# Mutating a nanobody against a HEPN AbiU2-like domain-containing protein

The target is a HEPN AbiU2-like domain-containing protein from Bacteroidota.

Target sequence: MNSFNNMNESMIFQIARFISIYDIYKNLICSNLGEKYTINKDFSKENMLILFLSSMYSLFDDQKNAQSIKKITFKNIENEKLRKEIIGNWSEIEESIKKIRHNIGFHTSKKVEGQKSATSEFNKIGQKPFELTIKLINLYFKYLKNKDNHI

Starting nanobody, numbered sequentially along its chain: DVQLVESGGGLVQPGGSLRLSCAYSGSTFGIGNVDWYRQAPGKERELVAGIKLRFLALADSTNYADSVKGRFTISRDSAKNTVYLQMNSLKPEDTAVYYCNAQQAGLLGYIEYWGQGTQVTVSS

This is the structural model for those sequences.
């Protein structure tokens, strides 16, 4: 049996990194009127969206990520319940996230067609990626609250 | 859905102080910033001060219009879901309706919310 403390902390570190990427994306999307900036904000928004979706996908990619949320279980019952809910929610959006990532921002000859396709996929899944982010944040803080426990 | 409620406006003499409050409630996850705007009669609505709400251990960041810098302070109490605008050394030119504004992040953009406004009048 693997050491759950070491493996869980690696997965939790990945969730923390995802949360920080979401925080940057959130603050970039929410503009402060009157702020000056020296970088093209629309280009930055597209890059941060790709990074956000790629980091979300990476959390669940059990082919390339040995510490993915699909592979690492928790001894704590409430954390394990939340983990299973997160995996279930991911299964509902996984294909749409793949399509959105593929179609956003980097295909200059097909940018308009890709944007329409990505918008259609966002309409299908609505706020589910946002709701999943909330659950990932909840898991992160539940783990920190209980990390000194021997559960 | 997010609801914003301003309070703390009123009549004050030049050089006086007021503290405005903006309480936000409802589905508040993903609010990225809360800003104070003001609009004097016959003028366009203008940004007064803003606060970016950071997640994890990151410190909130603030910005101010040049006309209020050094006199006004924006802050928040996350336990109360409230943003404050402390207004000191008030001038007649600060007379306006003050509006709270919040922007809530989605995946493609944001949803914007406005409060009803609170009147601030600076006169002798």
């Amino acid at each position: 049996m693997n050491s759950f403390n070491n493996m869980n902390e690696s997965m939790i570190f990945q969730i923390a990194r995802f949360i920080s990427i979401y925080d940057i994306y959130k603050n970039l999307i929410c503009s402060n009127l009157g702020e000056k900036y020296t970088i093209n904000k629309d280009f930055s928004k597209e890059n941060m969206l790709i990074l956000f979706l790629s980091s979300m996908y990476s959390l669940f990619d059990d082919q390339k990520n040995a510490q993915s949320i699909k592979k690492i279980t928790f001894k704590n019952i409430e954390n394990e319940k939340l983990r299973k809910e997160i995996i279930g929610n991911w299964s509902e959006i996984e294909e749409s996230i793949k399509k959105i990532r593929h179609n956003i921002g980097f295909h200059t000859s097909k940018k308009v067609e890709g944007q329409k396709s990505a918008t259609s996929e966002f309409n299908k899944i609505g706020q589910k990626p946002f709701e999943l982010t909330i659950k990932l944040i909840n898991l992160y803080f539940k783990y920190l609250k209980n990390k000194d426990n021997h559960i | 859905d997010v609801q914003l409620v301003e309070s703390g406006g009123g009549l004050v003499q030049p050089g006086g102080s007021l503290r405005l409050s903006c309480a936000y409630s409802g589905s508040t996850f993903g609010i990225g910033n809360v800003d104070w705007y003001r609009q004097a009669p016959g003028k366009e609505r203008e940004l007064v001060a803003g606060i970016k709400l950071r997640f994890l251990a990151l410190a909130d960041s603030t910005n101010y219009a040049d006309s209020v810098k050094g006199r006004f302070t924006i802050s928040r109490d996350s336990a109360k879901n409230t943003v404050y605008l402390q207004m000191n050394s008030l001038k007649p030119e600060d007379t306006a309706v003050y509006y709270c504004n919040a922007q809530q992040a989605g995946l493609l953009g944001y949803i914007e919310y406005w409060g009803q406004g609170t009147q601030v009048t600076v006169s002798s």

All structures and binding outcomes here are computed predictions, not measurements.

## L53Y

L53, in the nanobody's CDR2, hydrogen-bonds through its backbone to target K26. Does L53Y reduce the binder's affinity for the target?

Prediction: Yes, affinity seems to decrease. The variant has no reliable modelled pose, so its contacts cannot explain why. Tyrosine may be too bulky for this part of the loop. The starting nanobody remains the working design.

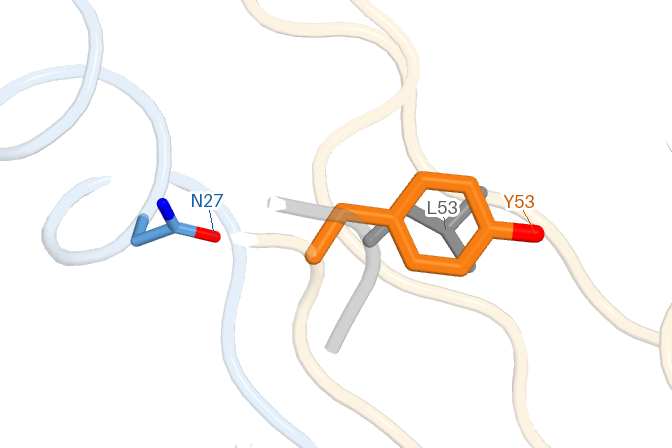
L53Y near target N27, with the old side chain in gray, the new one in orange and the target in blue. Dashes in these pictures mark polar contacts in a single prediction; only those that persist from model to model count as bonds in the text.

## L107G

In CDR3, L107 rests against target F52, F122 and P129 and makes a backbone hydrogen bond to target Y25. Which binds more strongly, L107G or the working design?

Prediction: The variant appears stronger. Glycine gives up the packing but keeps the backbone bond. Binder Q104 gains a hydrogen bond to target Q127, while binder K52 loses its salt bridge to target E35. Removing leucine may let the loop settle more comfortably. L107G is carried forward.

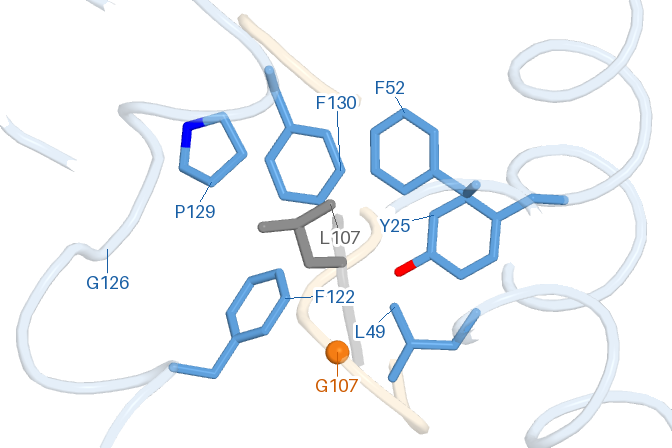
L107G among target Y25, F52, F122 and P129.

## G30S

G30, in CDR1, only grazes target Y22, K26, C30, Q127 and F130. Is G30S predicted to strengthen or weaken binding?

Prediction: Neither; predicted binding stays about the same. Serine touches target F130 and hydrogen-bonds to target Q127, but binder Q104 loses its own bond to that residue, so the changes may cancel. Glycine stays.

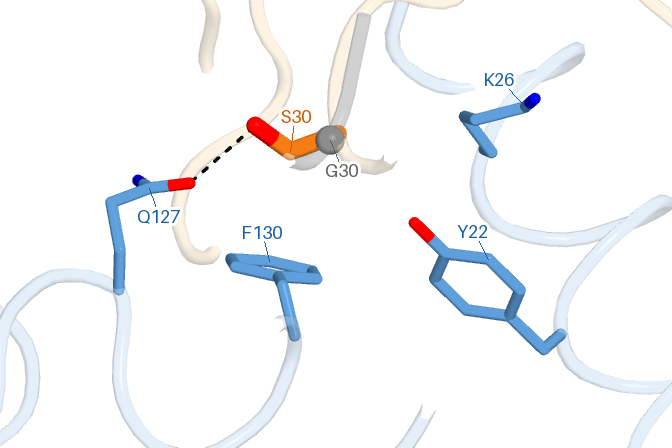
G30S beside target Y22, K26, Q127 and F130.

## Y110W

Y110, in CDR3, lies against target I29. Could Y110W weaken the interaction?

Prediction: Yes, it likely weakens it greatly. No dependable pose emerges. The larger indole ring may not fit against this target helix, though there are no contacts to confirm that. Tyrosine is kept.

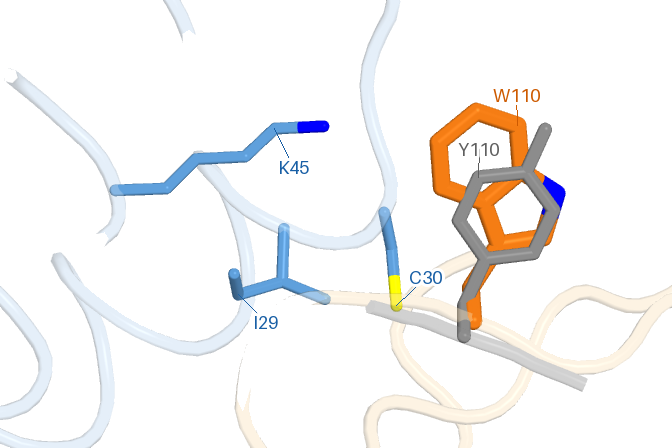
Y110W near target I29, C30 and K45.

## G30F

With no side chain, binder G30 makes only faint contact around target Y22 and F130. Is G30F tolerated without loss of affinity?

Prediction: No, predicted affinity falls. The ring packs against target F130 and I134, while binder F29 loses the former and binder F55 the latter. A rigid aromatic group seems to displace its neighbors from this hydrophobic patch. The mutation is dropped.

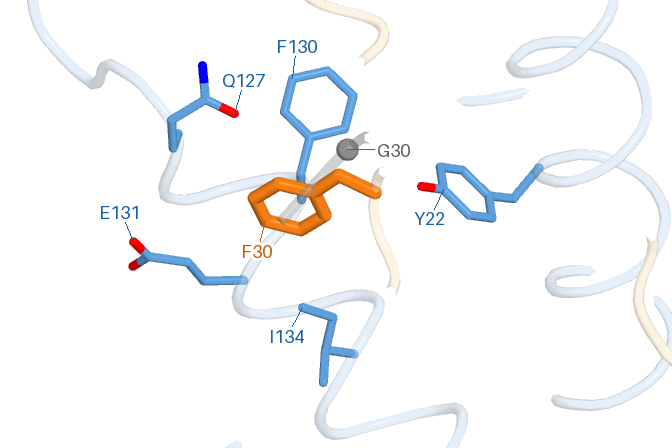
G30F beside target Y22, F130 and I134.

## G107S + G109Y

In CDR3, the G107 backbone hydrogen-bonds to target Y25, and G109 just brushes target I29. Does G107S + G109Y reduce affinity?

Prediction: Yes, predicted affinity drops sharply, and the nanobody cannot be placed with confidence. Glycine allows backbone turns that other residues resist, so the loop may lose a needed shape. Neither mutation can be blamed alone, and both glycines stay.

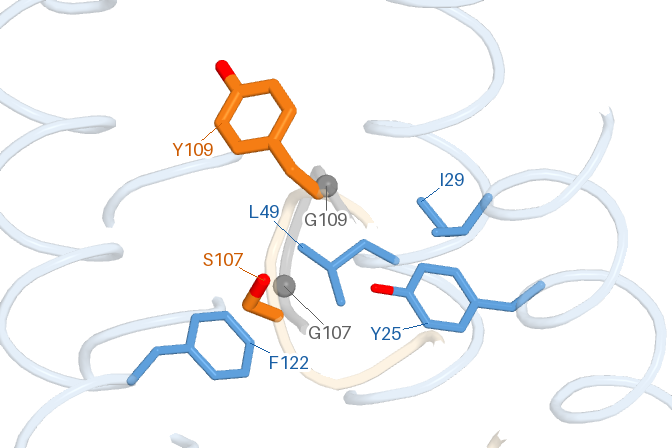
G107S + G109Y near target Y25, I29, L49 and F122.

## Q103K

Q103, in CDR3, sits against target C30. Ranked against the working design, does Q103K bind more or less strongly?

Prediction: The variant appears stronger. Lysine keeps the same contact, probably through its hydrocarbon stem. Binder G32 gains a backbone bond to target N27, binder D35 meets target N32, and binder K52 regains its salt bridge to target E35. These gains may outweigh the lost bridge between binder R54 and target D23. Q103K joins the working design.

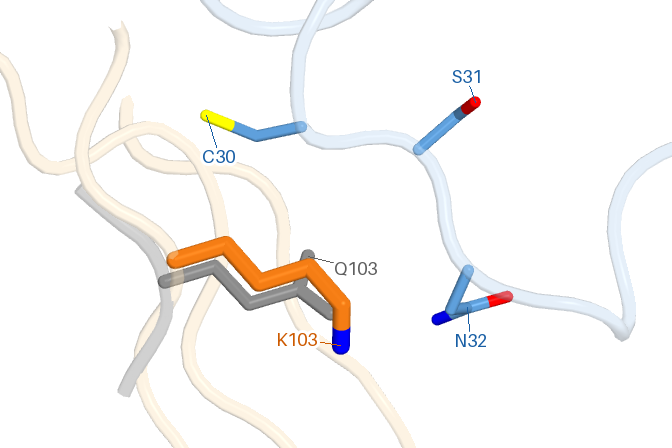
Q103K beside target C30, S31 and N32.

## Q104Y

The next CDR3 residue, Q104, leans on target Q127. Is Q104Y predicted to strengthen or weaken binding?

Prediction: Neither; computed binding is little changed. Tyrosine only skims target C30, Q127 and I134. Hydrogen bonds gained by binder I31 and K52 may offset contacts lost by binder F29 and R54. Glutamine remains.

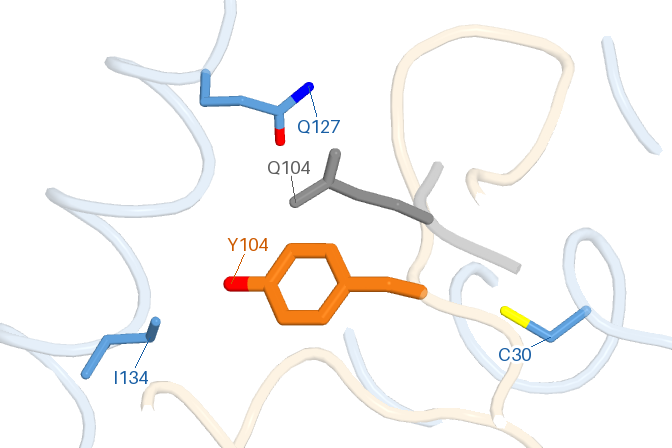
Q104Y near target C30, Q127 and I134.

## G30L

Binder G30 still scarcely reaches target Y22, C30, Q127 and F130. Could G30L weaken the interaction?

Prediction: Unlikely; it is expected to strengthen it. Leucine covers target F130 and I134. Binder F29 leaves target F130, as it does with G30F, but now finds target I137 and a backbone bond to target Y22. Binder S27 also reaches target I134. Leucine probably fills the patch while leaving its neighbors room to repack. G30L is carried forward.

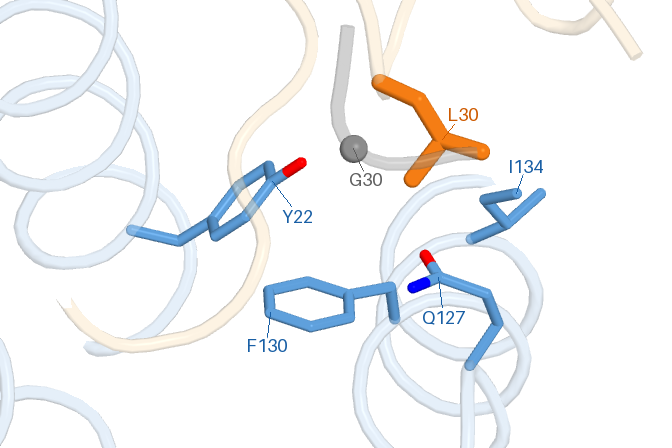
G30L beside target Y22, Q127, F130 and I134.

## G106R

G106, in CDR3, makes only glancing contact with target Y25, I29 and F130. Is G106R tolerated without loss of affinity?

Prediction: Yes, with modelled affinity about unchanged. Arginine lies along target Q127 but forms no salt bridge, so its charge probably adds little. Binder A105 gains target K26, while binder S27 loses target I134. The working design keeps glycine.

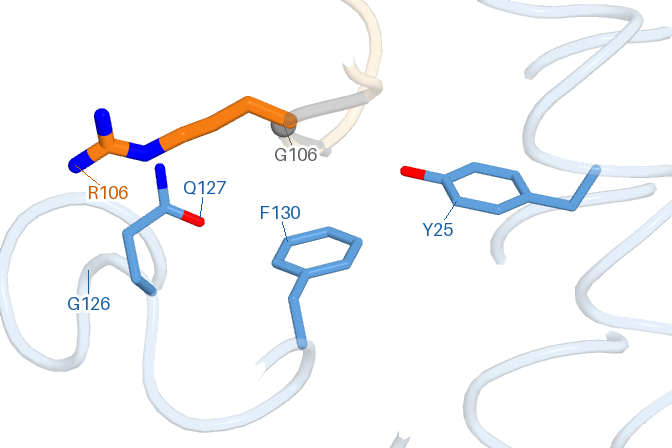
G106R near target Y25, G126, Q127 and F130.

## G106K

Lysine is another long, positive replacement for binder G106, at the fringe of target Y25, I29 and F130. Does G106K reduce affinity?

Prediction: No, predicted affinity seems steady. Lysine merely brushes target Y25, N123, Q127 and F130. This position apparently has room for a long side chain but offers no partner for a positive charge. The mutation is not kept.

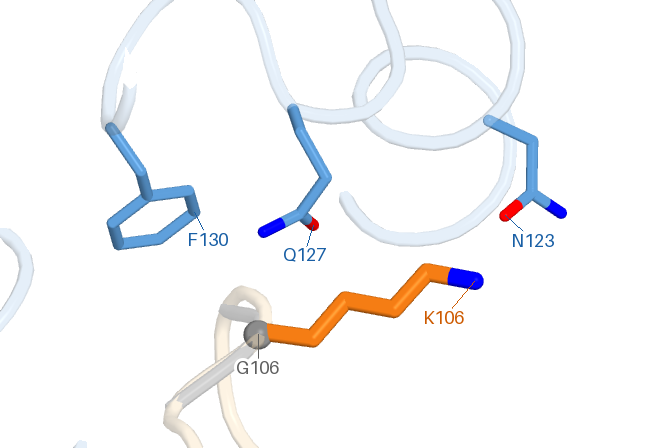
G106K near target N123, Q127 and F130.

## I31F + I111V

I31, in CDR1, makes a backbone hydrogen bond to target K26, and I111, in CDR3, grazes target Q127. Which binds more strongly, I31F + I111V or the working design?

Prediction: The working design is expected to bind more strongly. Neither new residue holds a lasting target contact, and binder F29 and K52 lose hydrogen bonds to target Y22 and N27, respectively. The ring may shift CDR1, but the two mutations' effects cannot be separated. Both are dropped.

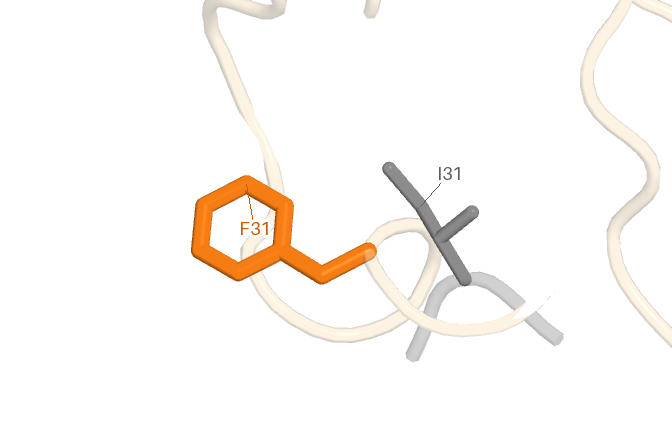
I31F with the old binder laid onto the new pose, where no target residue is close enough to draw.

## L56N + A105P

L56, in CDR2, touches target I19 and S20, while A105, in CDR3, touches target Y25 and I29. Is L56N + A105P predicted to strengthen or weaken binding?

Prediction: It is predicted to strengthen it. Asparagine makes no persistent target contact, and proline nestles against target Y25, K26 and F130. Proline may stiffen CDR3 while presenting a nonpolar ring to the target's aromatics, although neither mutation is tested alone. Both enter the working design.

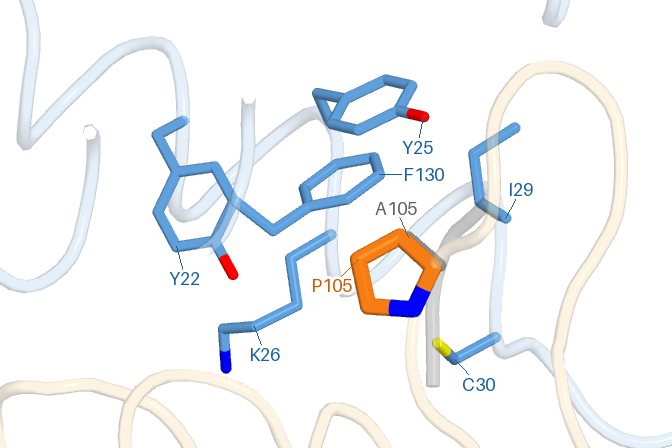
A105P among target Y25, K26, I29 and F130.

## L30F

Binder L30 now rests on target F130. Could L30F weaken the interaction?

Prediction: Yes, it likely weakens it. Phenylalanine contacts target I134 instead. Despite some gains elsewhere, binder F29 loses target F141 and binder F55 loses target Y22. As with G30F, the ring seems to disturb neighboring packing. Leucine stays.

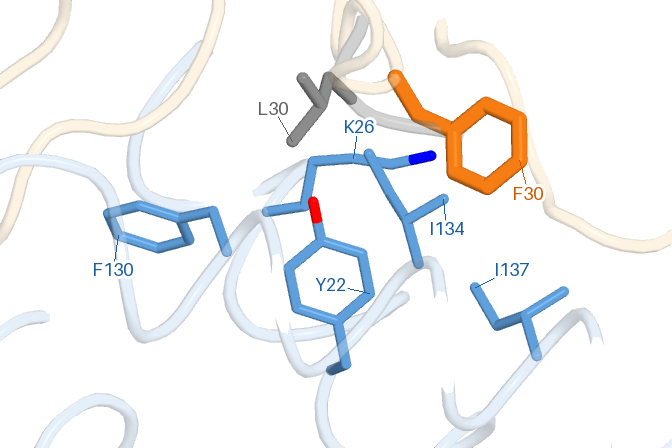
L30F beside target Y22, F130, I134 and I137.

## L30M

Methionine is an unbranched, similarly sized replacement for binder L30, which packs against target F130. Is L30M tolerated without loss of affinity?

Prediction: Yes, predicted affinity is essentially unchanged. Methionine touches target F130, E131 and I134 and leaves the other contacts intact. Its flexible, nonpolar chain appears to serve as well as leucine, which is retained.

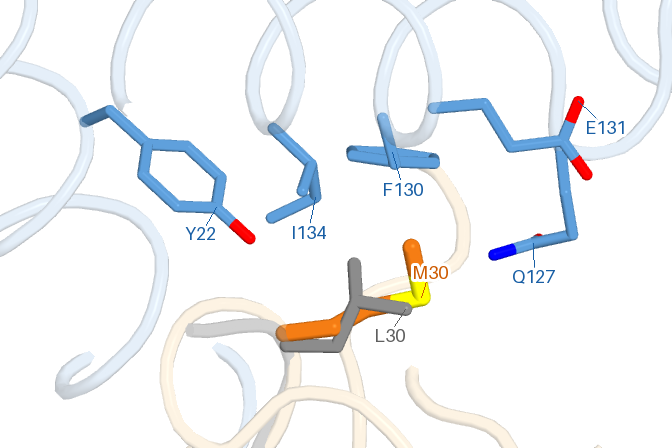
L30M beside target F130, E131 and I134.

## G107K

Binder G107 holds target Y25 through a backbone hydrogen bond. Does G107K reduce affinity?

Prediction: No, computed affinity seems steady. Lysine trades that bond for packing against target F122 and a hydrogen bond to target N123. Binder L108 moves from target E46 and L49 to target T119 and F122. Size alone therefore seems not to explain glycine's advantage over leucine, since a long, flexible chain can find compensating contacts. Glycine stays.

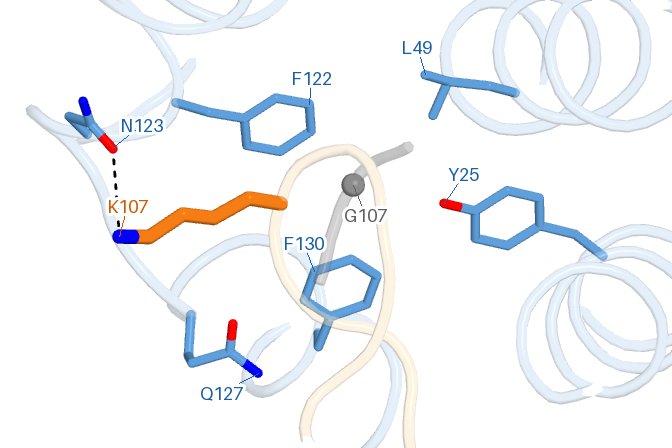
G107K among target Y25, L49, F122 and N123.

## L30Y + G50Y

L30, in CDR1, contacts target F130, and G50, in CDR2, hardly reaches target N32. Which binds more strongly, L30Y + G50Y or the working design?

Prediction: The working design appears stronger. Binder Y30 covers target F130 and I134. Binder Y50 packs against target N32, but binder D35 and L47 lose their packing there. Crowding at either site is plausible, and an aromatic penalty at position 30 would match the phenylalanine variants, but this pair isolates neither cause. Neither mutation is kept.

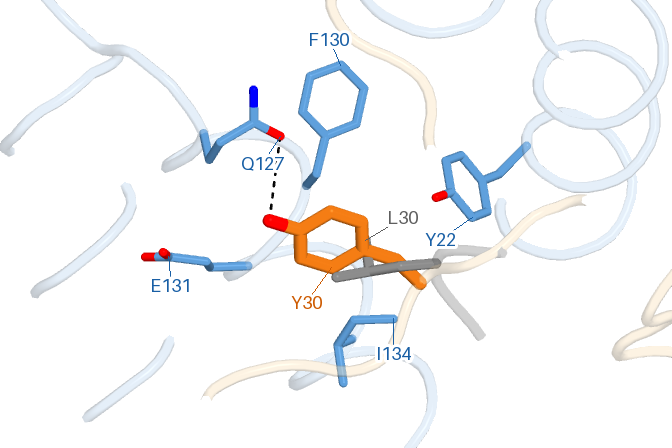
L30Y beside target Y22, F130 and I134.

## The final design and what this target wants

The best design carries G30L + L56N + Q103K + A105P + L107G. It is predicted to bind far better than the starting nanobody, with a confidently modelled interface.

Final sequence: DVQLVESGGGLVQPGGSLRLSCAYSGSTFLIGNVDWYRQAPGKERELVAGIKLRFNALADSTNYADSVKGRFTISRDSAKNTVYLQMNSLKPEDTAVYYCNAKQPGGLGYIEYWGQGTQVTVSS

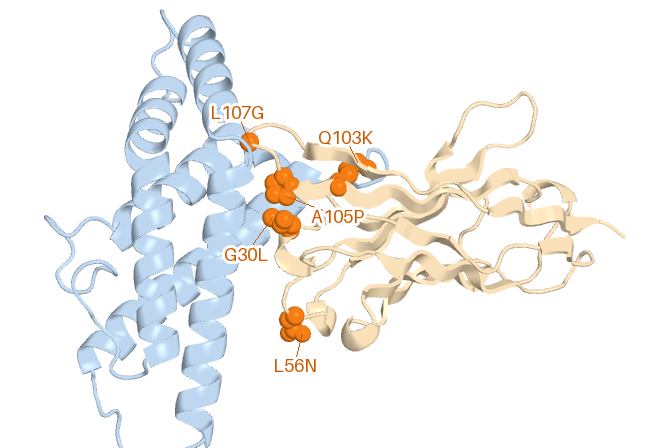
The whole final complex, with the target in pale blue, the binder in pale orange and side chains that differ from the start as orange spheres.

The predictions favor nonpolar side chains along the target's helices. Binder F29 and F55 cover target I19, Y22, I137 and F141 between them, while binder position 30 suits leucine or methionine against target F130. In CDR3, the favored set is lysine at 103 against target C30, proline at 105 against target Y25 and F130 (tested only with L56N), and tyrosine at 110 against target I29 and C30. Glycine or lysine serves at 107.

Polar contacts complete the modelled interface. The backbones of binder F29, I31, L53 and G107 hydrogen-bond to target Y22, Y25 or K26. Positive binder K52 and R54 pair with target E35 and D23, respectively, and binder D35 and N63 hydrogen-bond to target N32.

The predictions disfavor added aromatic bulk: phenylalanine at binder position 30, tyrosine at 53 and especially tryptophan at 110. Paired mutations that put aromatics at 30 and 50, at 31 or at 109 also lower predicted binding, though the individual causes are unresolved. Tyrosine at 104 and a positive charge at 106 bring no predicted gain. A new contact seems to help only when the neighboring residues can keep or replace their own.